Q: How does a binder hold a site where acidic loops lie beside exposed aromatic and aliphatic side chains?

A: It has to cover the greasy patches while offering partners to the charges and backbone groups it takes away from water. The target here is a TY-Chap central domain-containing protein from Cyanophyceae, and the binder is a nanobody. Every structure and outcome discussed is computed, with no binding measurement behind it.

Q: The target sequence is: MNFQTEAQKACYQKVADWLPELCDRISYPVAHNPIFSLQVGSATVLVEIRPLYETESIIYIWAYVATEVEVSDDLMLYLLNQNDVFRFGGFSMPEDGDVRFHVTLLGASCQQNEFQLALTEVLESADRYDDLIVKRWGGRRAADSLFDI

The starting nanobody is: QVQLQESGGGLVQAGGSLRLSCAASGRTFNTRYMGWFRKAPGKEREFVAAIELRIDVVYYADSVKGRFAFSRDNAKNTVYLQMNSLKPEDTAVYYCVAFVVTRLPSGKIERTPYWGQGTQVTVSS

This is the structural model for those sequences.
């Protein structure tokens, strides 16, 4: 596992200790980046542990809502408008056609119950919006098989 | 267009191992996934394993989980499939694939597969 800072390593271990109680299965990336790929029911969630300066870290929890979505001004405006109503987290589009929902937490101060609440918010928001987005703008729901039809 | 060159296929006895390689060249920008499909006689082409390059997450077919291991060398634009505990049922032509994701002028997103020539893997009893 490749860590940039001791704070990142400590946060990674803390989250690793929580995960067996919170998900069905954990997988790890090929390049040994500090990322967890979680299975919760039929959903996949990614948890990235990022450095923040020398002494802090970020827990970035996200899931795809939909991929290969038709990109339009109407979609982008919709996503921005919905972001105004979330209590925490929001949509992002890191690549054309990818709609994610994510929550960002400070690593050092994060407690297990706070992490669990953020994980739940990601799962529930991704599920709530996947059909709505795909019905209006096409693409594939995250729940659909990525490499099968 | 992206171009793919596979290598590493061959004949091996059951329980043996092989390592497949796939080197990518040409237009590699916008490649979203790289991986492997296989085609056995009398069967449809089936998914084996793939990596989502930007987040470095590997997806495996259930039939190969725990036996096959995916890796990559970014400096060489090459992905590898280490195939262990091979079974006669793994006999197939293995194709490297790159999926390129493109935004069309309409705003639609197109996922286009680019295939290698394939490499034969034969597992004898």
């Amino acid at each position: 596992m490749n860590f940039q800072t001791e704070a990142q390593k400590a946060c990674y271990q803390k989250v690793a200790d929580w995960l067996p109680e919170l998900c069905d299965r954990i997988s790890y990336p090929v390049a040994h980046n500090p990322i967890f790929s979680l299975q919760v029911g039929s959903a996949t969630v990614l948890v990235e542990i990022r450095p923040l300066y020398e002494t802090e870290s970020i827990i970035y929890i996200w899931a795809y809502v939909a991929t290969e979505v038709e990109v339009s001004d109407d979609l982008m405006l919709y996503l921005l408008n919905q972001n105004d109503v979330f209590r925490f987290g929001g949509f992002s589009m890191p690549e054309d056609g990818d709609v994610r929902f994510h929550v960002t937490l400070l690593g050092a101060s994060c407690q297990q119950n706070e992490f669990q609440l953020a994980l739940t918010e990601v799962l529930e928001s991704a599920d709530r919006y996947d059909d709505l987005i795909v019905k209006r703008w096409g693409g594939r729901r995250a729940a659909d098989s990525l490499f099968d039809i | 267009q992206v171009q793919l060159q596979e290598s590493g296929g061959g004949l091996v006895q059951a329980g043996g191992s092989l390592r497949l390689s796939c080197a990518a060249s040409g237009r590699t920008f916008n490649t979203r996934y790289m991986g492997w499909f296989r085609k056995a006689p009398g069967k449809e082409r089936e998914f084996v394993a793939a990596i989502e390059l930007r987040i470095d997450v590997v997806y495996y077919a259930d039939s190969v989980k725990g036996r096959f291991a995916f890796s990559r060398d970014n400096a060489k634009n090459t992905v590898y499939l280490q195939m262990n505990s091979l079974k006669p049922e793994d006999t197939a032509v293995y194709y490297c694939v790159a999926f390129v994701v493109t935004r069309l002028p309409s705003g639609k997103i197109e996922r286009t597969p680019y295939w290698g020539q394939g490499t034969q893997v034969t597992v004898s009893s």

Numbering runs sequentially along each chain, without an antibody scheme. What does tryptophan in place of the binder's Ala50 do?

A: Ala50, in CDR2, rests against target Phe147. The variant underperforms the starting design in silico and has no reliable docking position. Binder Tyr33, Phe37, Phe47 and Phe99 already surround that target ring, so there is probably no room for an indole.

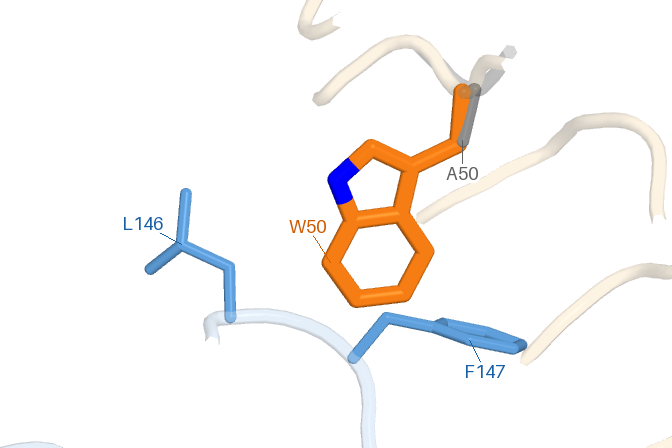
Tryptophan in place of Ala50 near target Leu146 and Phe147, with the old side chain gray, the new one orange and target residues blue. In every panel, a dashed line is a polar contact in that particular model; only those that persist from model to model count as bonds in the text.

Q: And tyrosine in place of Arg103?

A: This CDR3 arginine lies against target Val71 and forms a salt bridge with target Asp96. The calculation strongly disfavors the change, and no trustworthy complex emerges. A neutral, rigid ring presumably cannot replace a flexible cation beside that carboxylate.

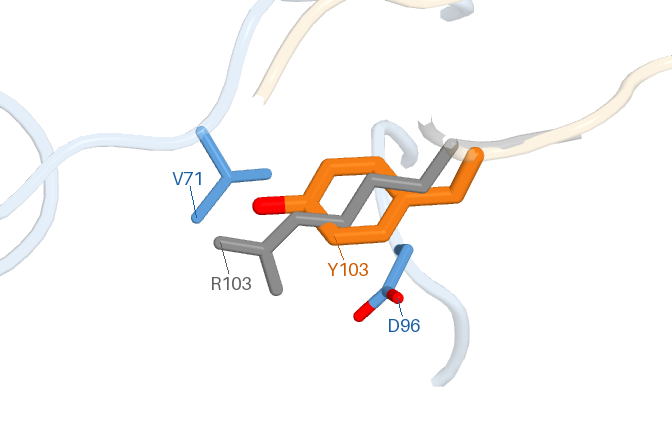
Tyrosine in place of Arg103, with target Val71 and Asp96.

Q: What about aspartate in place of Glu52?

A: Glu52, in CDR2, touches and hydrogen-bonds to target Tyr64. The variant outperforms the start in silico and becomes the current lead. Asp52 only grazes Tyr64, so the contacts do not explain the gain, though a shorter acid may fit the loop better.

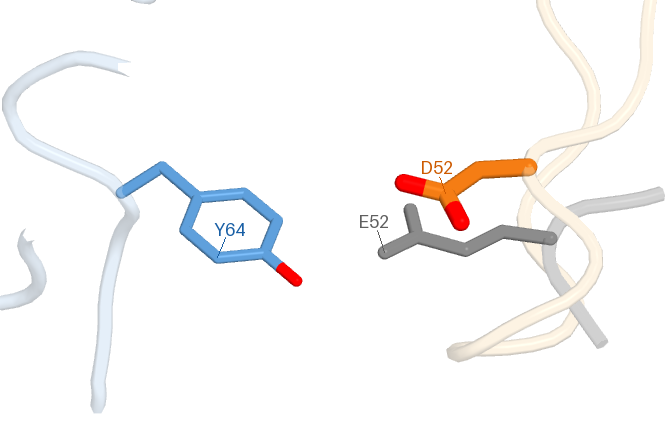
Aspartate in place of Glu52, with target Tyr64.

Q: What follows from serine in place of Ala50, aspartate in place of Tyr59, asparagine in place of Ser106 and threonine in place of Ile109?

A: Ala50 and Tyr59 meet target Phe147, and Tyr59 also meets target Leu146. In CDR3, Ser106 brushes target Glu70 and Val71, while Ile109 lies on target Glu68, Asp96 and Gly97. The set is predicted to be very damaging, with no dependable pose. Making several nonpolar contacts polar at once may be the cause.

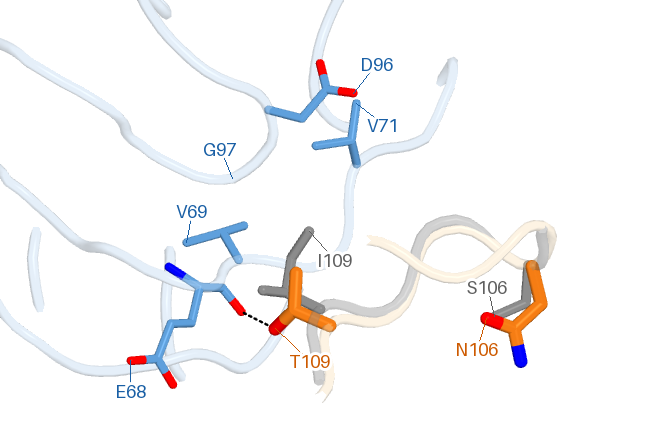
Threonine in place of Ile109 and asparagine in place of Ser106, with target Glu68, Val69, Val71, Asp96 and Gly97.

Q: How about serine in place of Arg54, isoleucine in place of Gly107, arginine in place of Ile109 and phenylalanine in place of Arg111?

A: Arg54 touches target Glu95, Gly107 makes a backbone hydrogen bond with target Val71, and Ile109 sits on the acidic loops. Arg111 pairs with target Glu68 and hydrogen-bonds to the backbone of target Leu146, despite target Arg140 nearby. This variant badly underperforms the current lead in silico and cannot be placed with confidence. Losing Arg111's polar links or Gly107's backbone freedom could contribute.

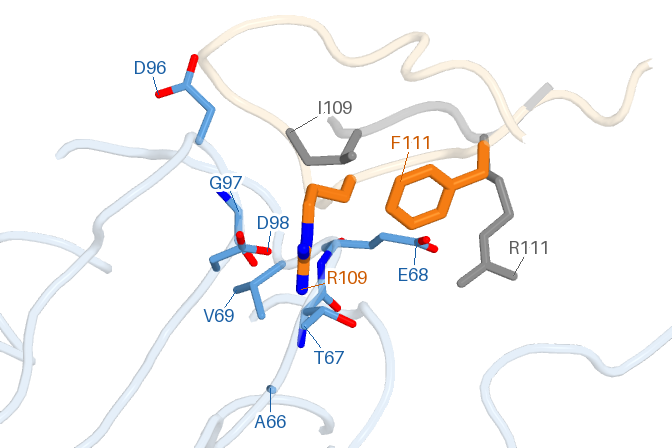
Arginine in place of Ile109 and phenylalanine in place of Arg111, overlaid on the lead's pose near target Glu68, Val69, Asp96 and Asp98.

Q: What does histidine in place of Val101 do?

A: Val101, in CDR3, only just reaches target Glu68. The change is disfavored by the calculation. Histidine makes fuller contact with Glu68, but binder Asp56 loses its hydrogen bond to the backbone of target Ala31. The ring may shift the binder slightly, costing more elsewhere than it gains locally.

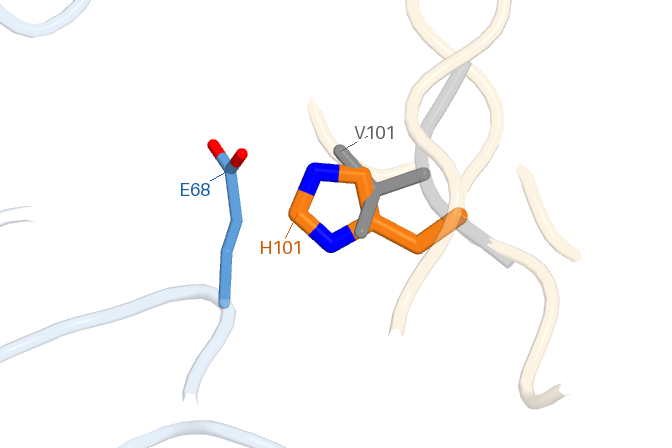
Histidine in place of Val101, with target Glu68.

Q: And lysine in place of Arg103?

A: The arginine still has its contacts with target Val71 and Asp96. Lysine is predicted to be tolerated, with no real gain, so the lead stands. It keeps both contacts, including the salt bridge. Together with the tyrosine result, this suggests that a flexible positive side chain matters more here than the guanidinium group itself.

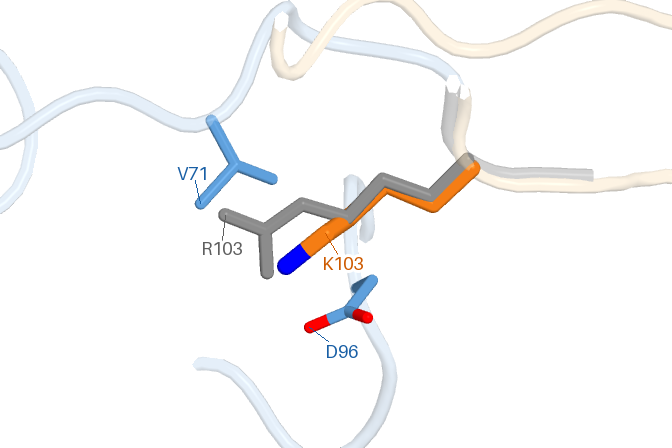
Lysine in place of Arg103, with target Val71 and Asp96.

Q: What of arginine in place of Ile55, tyrosine in place of Arg103, arginine in place of Ser106 and glutamine in place of Gly107?

A: Ile55, in CDR2, nestles against target Leu46, Trp62 and Tyr64. Arg103 pairs with target Asp96, and Ser106 and Gly107 lie by target Val71. The calculation heavily disfavors the combination and finds no convincing pose. Tyr103 was already very costly alone, and pushing a charge into Ile55's hydrophobic patch may add to the harm.

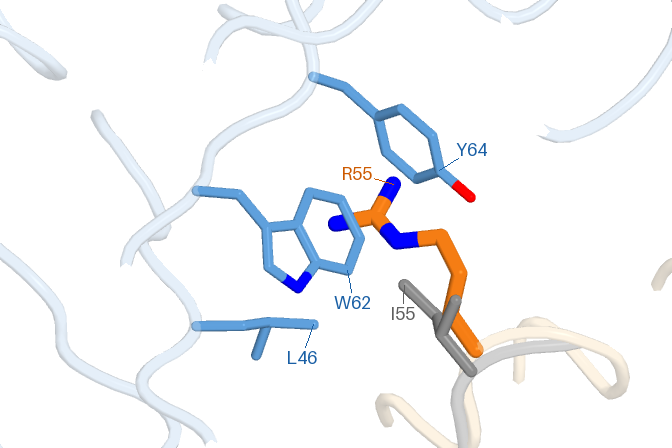
Arginine in place of Ile55, overlaid on the lead's pose beside target Leu46, Trp62 and Tyr64.

Q: What happens with aspartate in place of Phe29, leucine in place of Tyr59, lysine in place of Arg103 and phenylalanine in place of Ile109?

A: Phe29, in CDR1, has no lasting target contact. Tyr59 touches target Leu146 and Phe147, Arg103 target Val71 and Asp96, and Ile109 target Glu68, Asp96 and Gly97. The set is predicted to be advantageous, and all four changes enter the current lead.

Asp29 stays clear of the target, Leu59 moves to target Thr44, Lys103 keeps its salt bridge, and Phe109 adds target Val69. Binder Arg54 gains a salt bridge with target Asp98, although Gly107's backbone bond and one from Asp56 disappear. Broader coverage by the ring may help, but no single change can be credited.

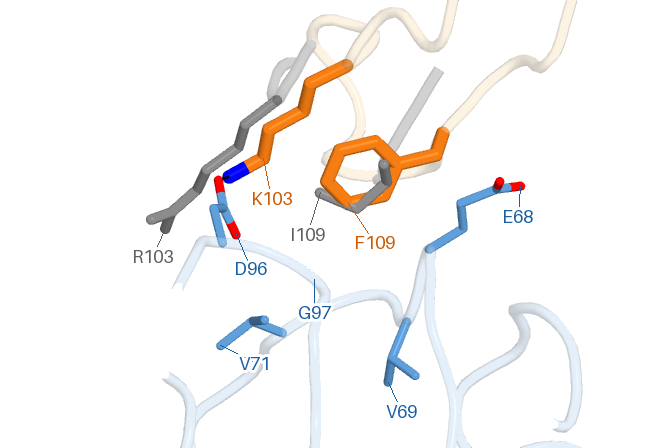
Phenylalanine in place of Ile109 and lysine in place of Arg103, with target Glu68, Val69, Val71, Asp96 and Gly97.

Q: And proline in place of Val58, isoleucine in place of Phe99, histidine in place of Phe109 and glutamine in place of Pro113?

A: Val58, in CDR2, has no steady partner at this stage. In CDR3, Phe99 meets target Phe147 and Ile149, Pro113 meets Ile149, and Phe109 covers the acidic loops. The variant outperforms the current lead in silico and replaces it.

Pro58 reaches target Val30, and Ile99 retains Phe147. His109 hydrogen-bonds to the backbone of target Glu68, Val69 and Asp96, while Gln113 touches Phe147 and bonds to the backbone of target Asp148. Binder Asp56 also gains bonds to Val30's backbone, though binder Phe47 leaves Phe147. Satisfying exposed backbone groups plausibly explains the shared gain.

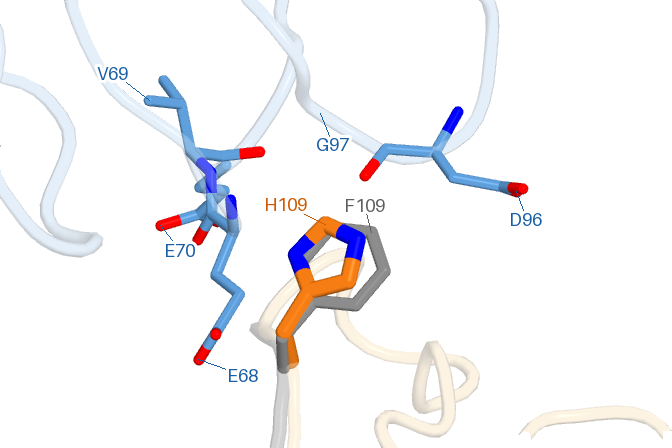
Histidine in place of Phe109, with target Glu68, Val69, Glu70, Asp96 and Gly97.

Q: What about glutamate in place of Asp56, isoleucine in place of Val57, tyrosine in place of Ile99 and arginine in place of His109?

A: Asp56 bonds to the backbone of target Val30 and Ala31, Val57 touches target Pro29 and Ser37, Ile99 meets target Phe147, and His109 has its backbone bonds. The result is strongly disfavored by the calculation.

Ile57 adds target Leu46 and Tyr99 bonds to target Glu68. However, Glu56 keeps only its main-chain bond to Val30, Arg109 loses the bond to Glu68's backbone, and binder Arg111 loses its bond to target Leu146. The larger side chains may disturb a closely fitted hydrogen-bond network.

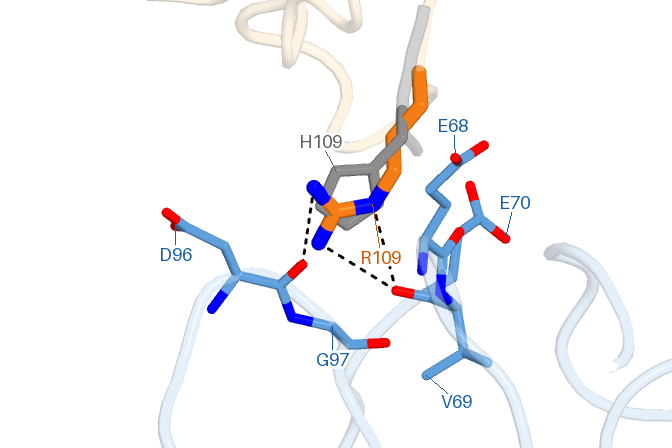
Arginine in place of His109, with target Glu68, Val69, Glu70, Asp96 and Gly97.

Q: How does the design fare with lysine in place of Arg32, alanine in place of Asp52, tyrosine in place of Asp56 and lysine in place of Arg111?

A: Arg32, in CDR1, bonds to target Tyr64 and pairs with target Asp98. Asp52 skims Tyr64, Asp56 holds the loop at target Val30, and Arg111 links target Glu68 and Leu146. The changes are predicted to be severely damaging, leaving no credible pose. Lysine keeps the charge but may miss arginine's hydrogen-bond geometry, and the other two changes could equally be responsible.

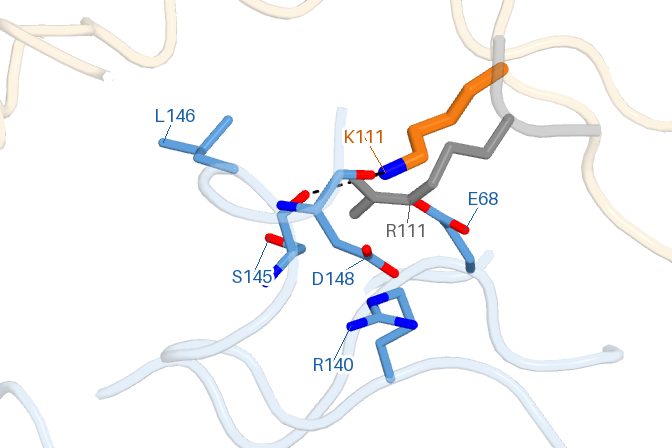
Lysine in place of Arg111, with target Glu68, Arg140, Ser145, Leu146 and Asp148.

Q: And leucine in place of Val101?

A: Val101 now rests against target Glu68. The variant performs about level with the current lead in silico and is not kept. Leucine holds the same contact. Binder Arg54 gains a bond to the backbone of target Asp96 while His109 loses one to Glu68, which may roughly cancel.

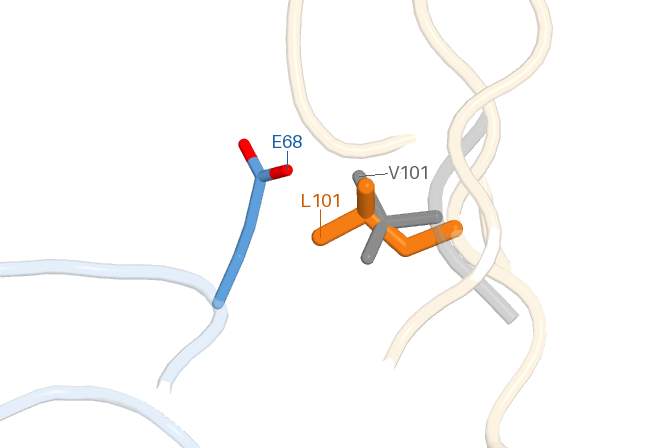
Leucine in place of Val101, with target Glu68.

Q: What does histidine in place of Arg54 do?

A: This CDR2 arginine forms salt bridges with target Asp96 and Asp98. The change is predicted to be tolerated, and the lead stays. Histidine makes only glancing contact with target Tyr64, Glu95 and Asp98, while binder Val57 gains target Ser27 and Tyr28. The bridges may be worth little once the cost of shedding water is paid, or the new contacts may compensate.

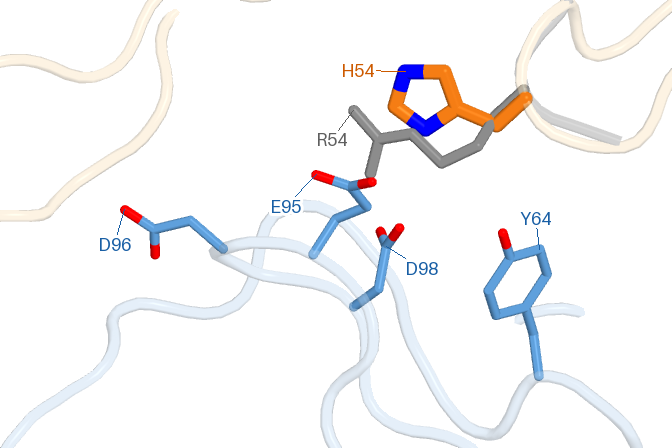
Histidine in place of Arg54, with target Tyr64, Glu95, Asp96 and Asp98.

Q: What about histidine in place of Arg32, glutamate in place of Gly107, arginine in place of His109 and glutamate in place of Gln113?

A: Arg32 engages target Tyr64 and Asp98, Gly107 skims target Glu70 and Val71, and His109 and Gln113 bond to the target's backbone. This variant underperforms the current lead in silico. His32 loses both of the arginine's bonds, Glu107 remains peripheral, and Glu113 trades its bond to target Asp148 for contact with target Ile149. Arg109 pairs with Asp98 but keeps only its backbone bond to target Asp96. The new salt bridge apparently cannot offset the lost bonds and the added negative charge.

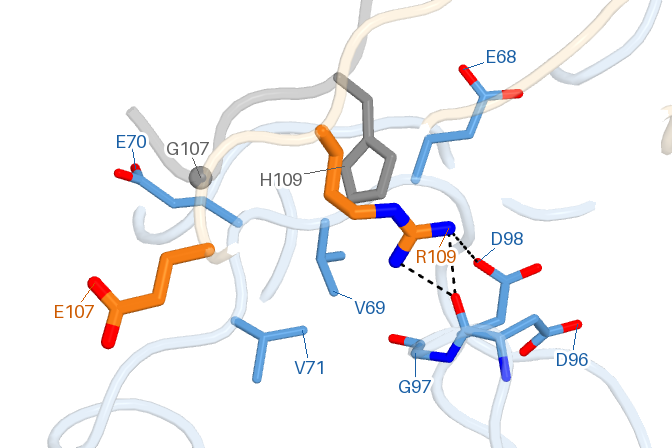
Arginine in place of His109 and glutamate in place of Gly107, with target Glu68, Glu70, Val71, Asp96 and Asp98.

Q: And phenylalanine in place of Val57, asparagine in place of Pro58, glycine in place of His109 and glutamine in place of Arg111?

A: Val57 touches target Pro29 and Ser37, and Pro58 touches target Val30. His109 and Arg111 both engage target Glu68 and the target's backbone. The calculation disfavors this by a wide margin, and the docking becomes uncertain. Removing both CDR3 side chains from Glu68 is a likely cause, though CDR2 may also be crowded.

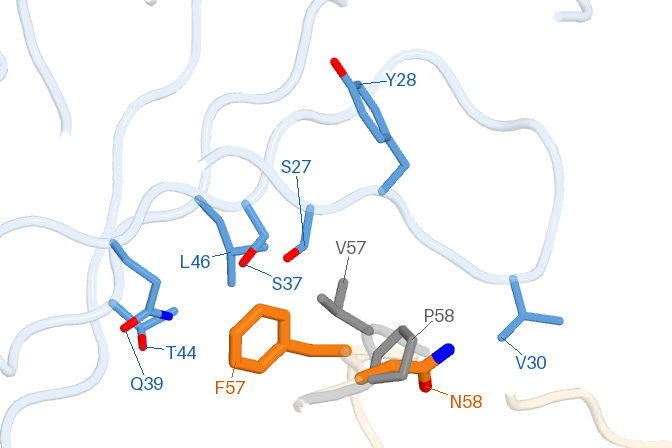
Phenylalanine in place of Val57 and asparagine in place of Pro58, overlaid on the lead's pose near target Ser27, Tyr28, Val30, Ser37 and Leu46.

Q: What does serine in place of Asp56 do?

A: Asp56 lies along target Pro29 and Val30, bonding to the backbone of Val30 and Ala31. The calculation neither favors nor disfavors serine, so the lead is unchanged. Ser56 has no stable target contact, and binder Val57 shifts to target Leu46. Asp56's bonds seem dispensable, perhaps because burying a carboxylate costs about as much as they return.

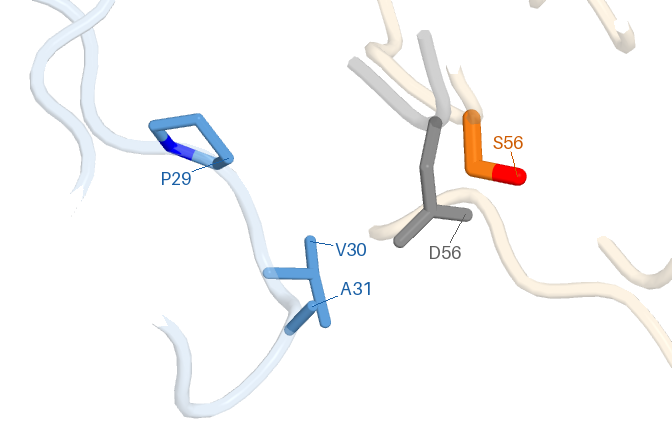
Serine in place of Asp56, with target Pro29, Val30 and Ala31.

Q: How about tyrosine in place of Asp52, phenylalanine in place of Ile55, threonine in place of Asp56 and leucine in place of Arg111?

A: Asp52 is just within reach of target Tyr64, and Ile55 fits against target Leu46, Trp62 and Tyr64. Asp56 holds the Val30 loop of the target, and Arg111 pairs with target Glu68. The set is predicted to be highly damaging, with no reliable placement. Two new rings may overfill the space by Tyr64, and leucine cannot make Arg111's polar bonds.

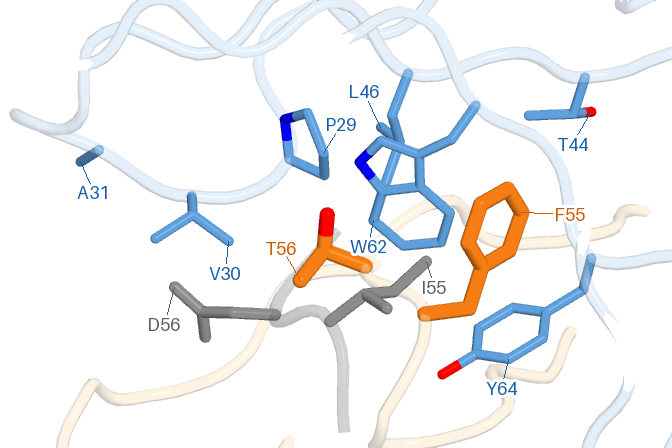
Phenylalanine in place of Ile55 and threonine in place of Asp56, with target Pro29, Val30, Leu46, Trp62 and Tyr64.

Q: Which design comes out best overall?

A: It is the lead carrying Asp29, Asp52, Pro58, Leu59, Ile99, Lys103, His109 and Gln113. It far outperforms the start in silico, though its predicted interface is only moderately confident.

Its sequence is: QVQLQESGGGLVQAGGSLRLSCAASGRTDNTRYMGWFRKAPGKEREFVAAIDLRIDVPLYADSVKGRFAFSRDNAKNTVYLQMNSLKPEDTAVYYCVAIVVTKLPSGKHERTQYWGQGTQVTVSS

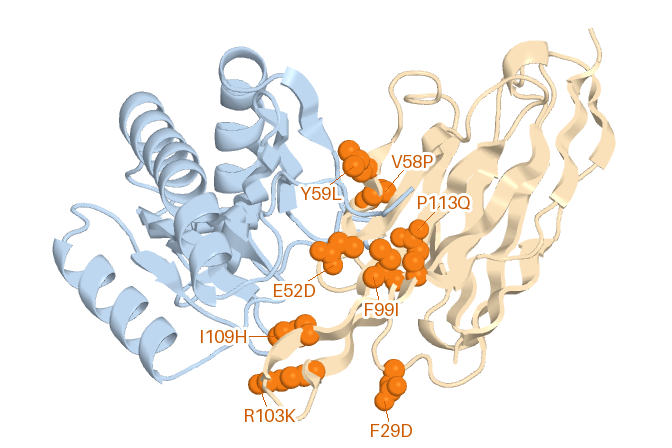
The whole final complex, with the target pale blue, the binder pale orange and side chains that differ from the start as orange spheres.

Q: What does this target want from a binder?

A: The predictions favor a nonpolar cradle for target Phe147, made by binder Tyr33, Phe37, Val97, Ile99 and a small residue at 50. They also favor aliphatic cover from Ile55 over target Leu46, Trp62 and Tyr64, with Val57 and Pro58 by target Pro29 and Val30.

Around the acidic loops, the favored design uses Arg32 for target Tyr64 and Asp98, Arg111 for target Glu68, and His109 and Gln113 for exposed target backbone. Every variant that replaces Arg111 does far worse, although none changes it alone. Aspartate is preferred to glutamate at 52, and arginine or lysine to tyrosine at 103, even though Lys103 is not among the final design's main contacts.

Histidine at 54, serine at 56 and leucine at 101 are each predicted to be tolerated. The calculations argue against tryptophan at 50, histidine at 101, and combinations that strip CDR3 of its polar bonds or add bulk to CDR2.